The target was a DUF4397 domain-containing protein.

Target sequence: MYFRNNSDNLNNKSNILTFVRLLHASPDAPPVDVYVNNLPLIKDFHYKEFTNYVKLLPGKYNIKIVKSNNPSETLYDTILDIPENKIFTIAAIGKFPNDFELYPIIESYTGPVNDNEVKIRIVNLIPESPNLDVSLNDNEITFNDLMYKEVENYKEIPPKKYSFDIKFQNTDITMLYIPNALLKPTKFYTLYLVGILGTKPGVEGLIPLDGITYLNHYSDM

Starting minibinder sequence: MRLRPFADVELGQEEIEEVLKKLFEAIERLKDEPGVVVENRGRRFLLANIRGRNYVFEIVDDDEDD

All structures and binding outcomes here were predicted computationally, and none was measured.

## Mutant 1: E10D and F24A

E10D shortened a loop residue on the binder, and F24A removed an aromatic ring from helix 1. The starting design could not be placed reliably on the target, so their original contacts were unknown. With this pair, the binder ended up with better predicted binding, and both mutations were kept.

D10 only grazed target G198, while A24 lightly touched target T171 and I173. The phenylalanine may have been too bulky to let the helix settle against that loop, but neither mutation was tested alone.

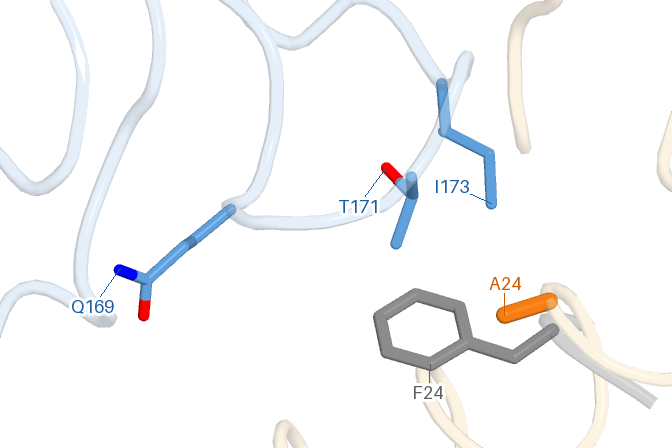
F24A beside target Q169, T171 and I173, with the old side chain in gray, the new one in orange and target residues in blue. Dashes in these pictures mark polar contacts in a single prediction; the text follows the consensus of the predictions, so the two can differ.

## Mutant 2: V9S

V9S put a small polar side chain on a loop residue that had only brushed target G198. Per the model, binding stayed about level with the best design so far, and V9 was retained.

Serine made similarly slight contact, and binder D10 gained a backbone hydrogen bond with G198 to no evident benefit. The side chain at position 9 probably mattered little.

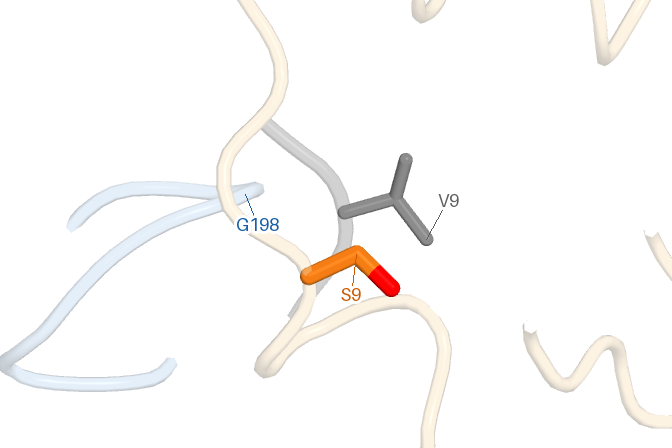
V9S next to target G198.

## Mutant 3: I16M

In helix 1, I16M replaced a branched residue that rested against target P130. The predicted affinity exceeded that of the best design so far, so M16 was carried forward.

Methionine had no consistent target contact in this structure. Elsewhere, binder I27 gained packing against target I173 while binder L47 lost it. The more flexible, helix-friendly side chain may have let the helix sit differently, but the contacts did not clearly explain the gain.

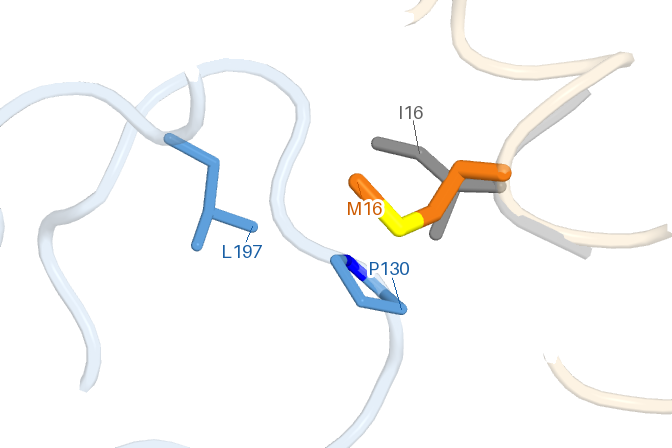
I16M near target P130 and L197.

## Mutant 4: N54R

N54R changed a strand 4 asparagine whose side chain hydrogen-bonded to both the backbone and side chain of target D172, while its backbone paired with target T174. This mutant was predicted to bind more loosely and was dropped.

Arginine kept the backbone pairing, formed a salt bridge with D172 and lay against target I173. Binder L20, L23 and L47 also gained packing. Apparently none of this made up for the short amide's hydrogen bonds.

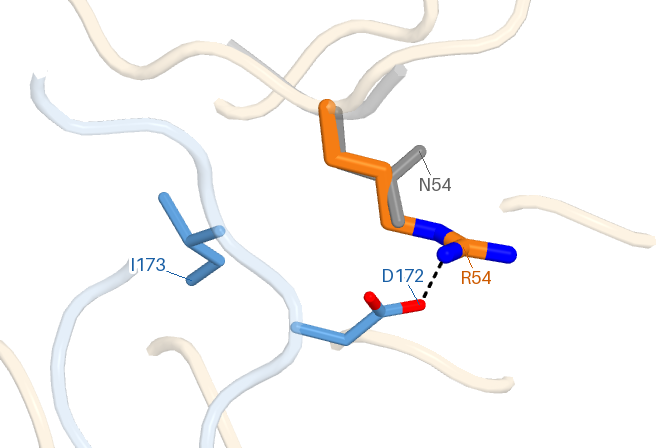
N54R with target D172 and I173.

## Mutant 5: L20G

L20G removed a helix 1 side chain that packed against target F168. The binder ended up far worse in predicted binding, so L20 stayed.

No reliable bound arrangement emerged. Glycine offers no side chain to cover an aromatic ring and also tends to destabilize helices, and either effect could have contributed.

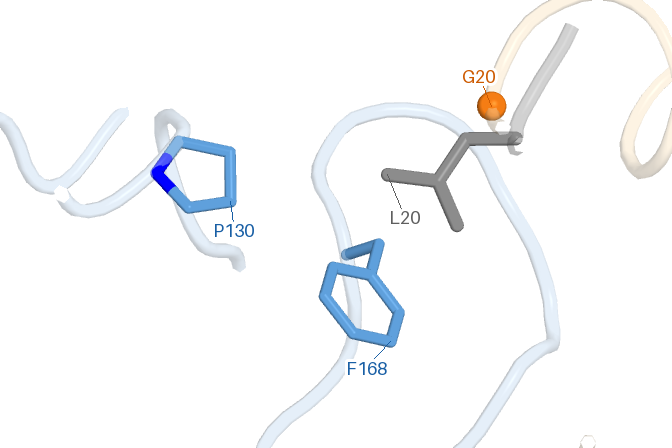
L20G near target P130 and F168.

## Mutant 6: I27M and L47F

I27M altered a helix 1 residue lying against target D172 and I173, and L47F enlarged a strand 3 residue that just reached I173. Modelled binding fell relative to the best design so far, and neither mutation was kept.

M27 touched only D172, while F47 and binder L23 packed against I173. Binder A24 lost its contact with target T171. The added bulk may have nudged the helix, though the two mutations' effects could not be separated.

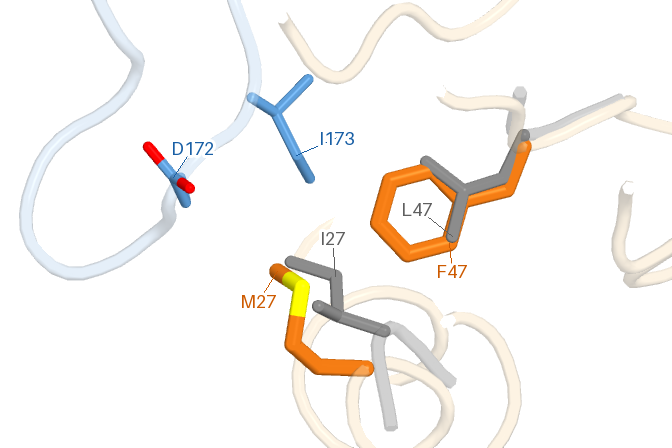
I27M and L47F around target D172 and I173.

## Mutant 7: N54Q

N54Q kept the amide that hydrogen-bonded to target D172 but set it one methylene farther out. The computed affinity trailed far behind that of the best design so far, and N54 remained.

The mutant could not be positioned on the target with confidence. This suggested that the site depended on the amide's reach as well as its chemistry.

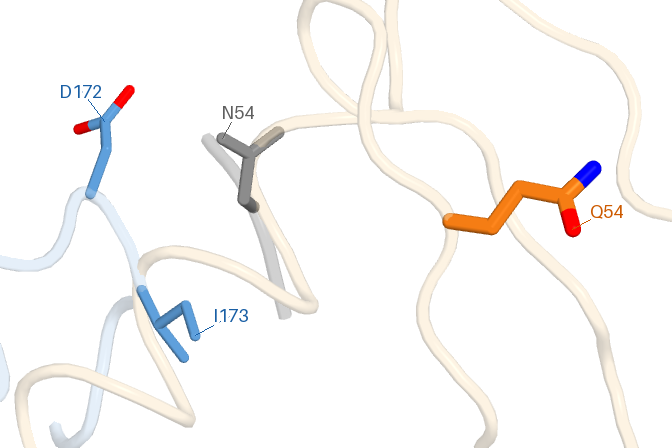
N54Q laid onto the earlier design's pose, with target D172 and I173.

## Mutant 8: V56I

V56I added a carbon to a strand 4 residue already in contact with target I173. The mutant was expected to hold the target more loosely and was set aside.

I56 still packed against I173, and binder L47 joined it, but binder I27 lost its contact there. Space around this target side chain seemed limited.

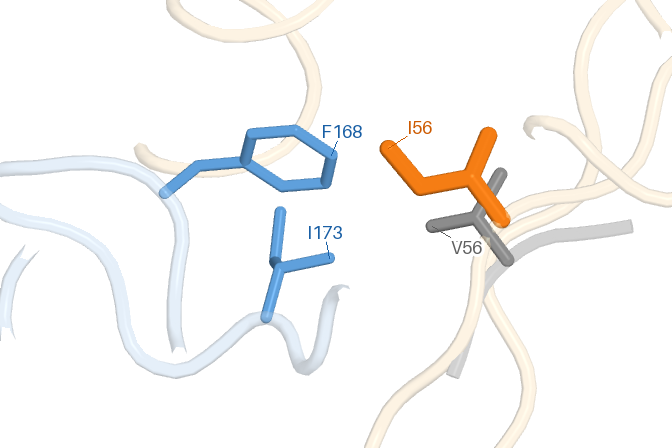
V56I near target F168 and I173.

## Mutant 9: N54V

N54V swapped the amide bonded to target D172 for a branched hydrophobic group. Predicted binding ended up far worse, and the mutation was discarded.

There was no dependable complex to inspect. Valine generally suits strands, but its side chain cannot form hydrogen bonds, which likely cost the binder its hold on D172.

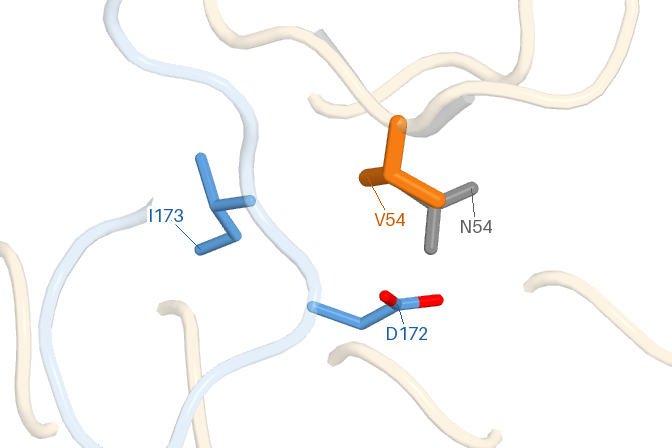
N54V beside target D172 and I173.

## Mutant 10: A7N and N54S

A7N changed a loop residue whose backbone hydrogen-bonded to that of target G198, and N54S shortened the side chain bonded to target D172. Per the model, binding dropped sharply, so the best design so far stood.

N7 bonded to the backbone of target M175 instead of G198. S54 kept only the backbone pairing with target T174. Binder L47 gained contact with target I173, and binder A24 lost target T171. Losing the D172 bonds fitted the other position 54 results, but A7N may have contributed too.

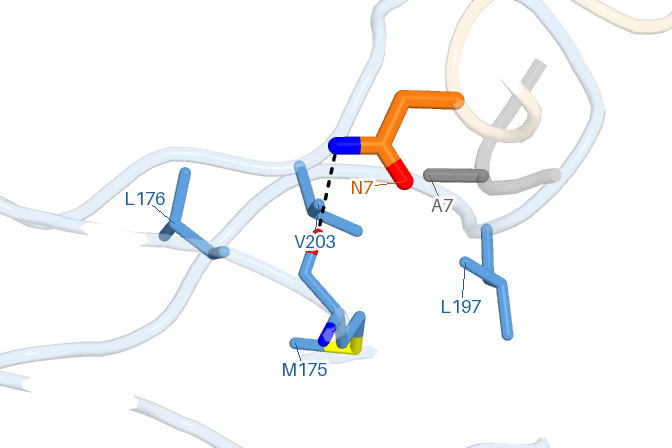
A7N among target M175, L176, L197 and V203.

## Mutant 11: F6M and D8E

In the same binder loop, F6M replaced a ring that packed against target F168, and D8E lengthened a residue that skimmed target G198. The predicted affinity fell short of the best design so far, and the pair was not kept.

M6 still met F168, E8 remained peripheral, and binder L47 gained packing with target I173. Losing the contact between aromatic rings was a plausible cause, although F6M was never tested alone.

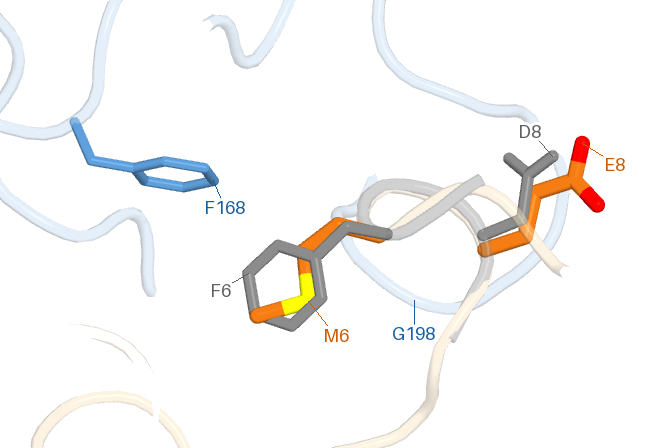
F6M and D8E with target F168 and G198.

## Mutant 12: V56A

V56A trimmed the strand 4 valine that sat against target I173. This mutant was predicted to bind far more tightly and became the best design so far.

Alanine itself hardly reached I173, but binder L23 and L47 both now packed against it. The smaller residue probably made room for I173 to settle against the leucines, consistent with the predicted order at position 56: alanine, then valine, then isoleucine.

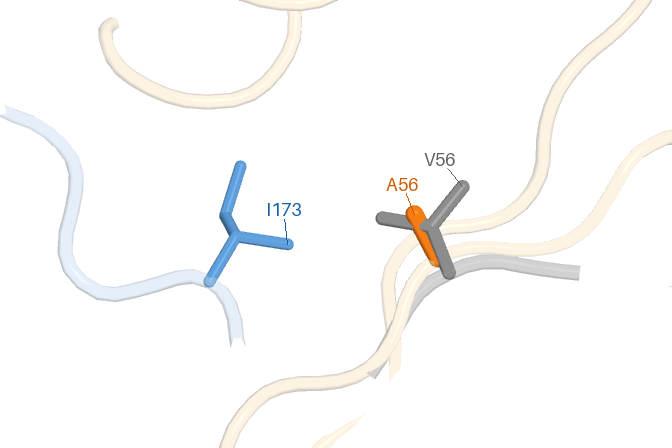
V56A next to target I173.

## Mutant 13: A24E and N54V

A24E put a charge on the helix 1 residue touching target T171, and N54V removed the amide bonded to target D172. With these two, the binder ended up far worse in computed binding, and neither was retained.

E24 kept the T171 contact and hydrogen-bonded to the D172 backbone, while V54 held only its backbone pairing with target T174. Since N54V alone had been very damaging in an earlier background, it was the likelier cause. The effect of A24E remained unclear.

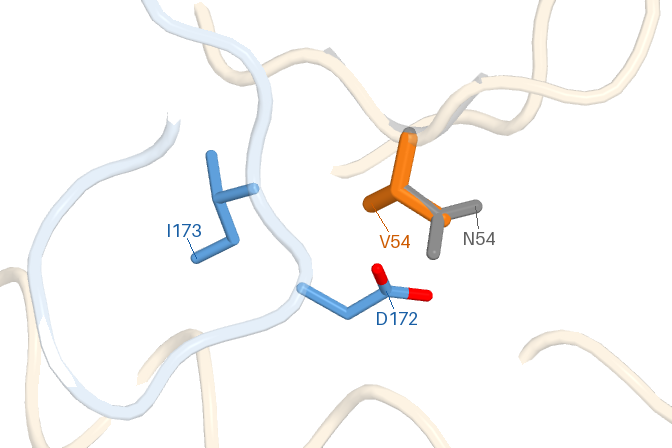
N54V with target D172 and I173.

## Mutant 14: N54L

N54L replaced the asparagine bonded to target D172 with a nonpolar residue of similar shape. Modelled binding moved downward from the best design so far, which kept N54.

Leucine packed against target D172 and I173 and preserved the backbone bond to target T174, while binder I27 lost contact with D172. Filling the space apparently could not replace the side-chain hydrogen bonds.

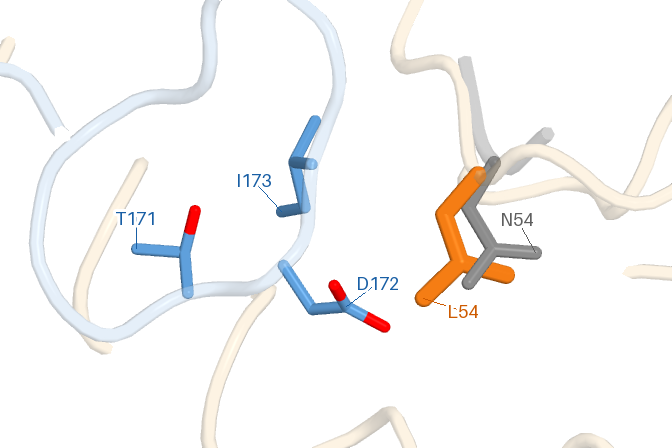
N54L near target T171, D172 and I173.

## Mutant 15: L23E

L23E introduced a carboxylate where helix 1 packed against target I173. The mutant was predicted to bind less tightly, so L23 stayed.

Glutamate made only glancing contact with I173, probably because a charged group is costly to bury against a hydrophobic side chain.

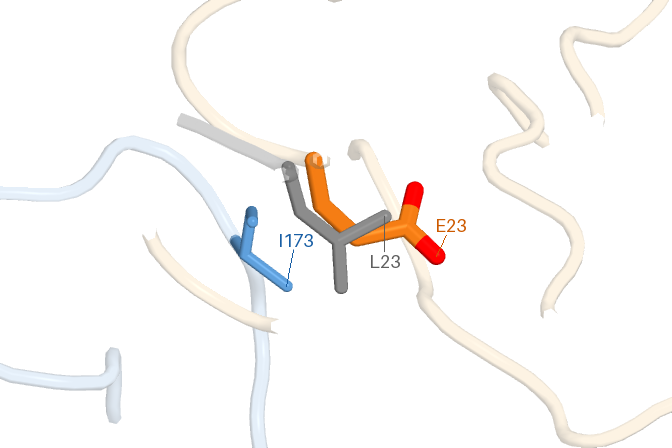
L23E beside target I173.

## What the predictions favored

The best design overall was mutant 12, which carried E10D, I16M, F24A and V56A. It had a confidently modelled interface and far better predicted binding than the start.

Final sequence: MRLRPFADVDLGQEEMEEVLKKLAEAIERLKDEPGVVVENRGRRFLLANIRGRNYAFEIVDDDEDD

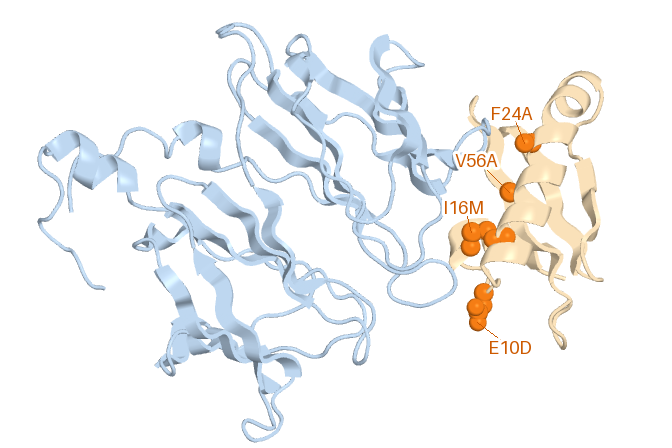
The final complex, with the target in pale blue, the binder in pale orange and side chains that differ from the start as orange spheres.

The predictions favored asparagine at binder position 54, hydrogen-bonded to target D172, with its backbone paired to target T174. Beside it, binder R53 and Y55 rested against target Y177 and T174, respectively. Target I173 was best served by leucines at binder positions 23 and 47 with a small alanine at 56, while binder A24 and I27 lay against target T171 and D172.

Hydrophobic side chains also covered the rest of the site, with binder F6 and L20 on target F168, and binder M16 reaching target P130 and L197 in the final structure. Target G198 was held by a backbone hydrogen bond from binder A7 and packing from binder D10.

The changes to avoid, according to the predictions, were replacing binder N54 (even with glutamine), putting glycine at position 20, and adding bulk or negative charge around target I173.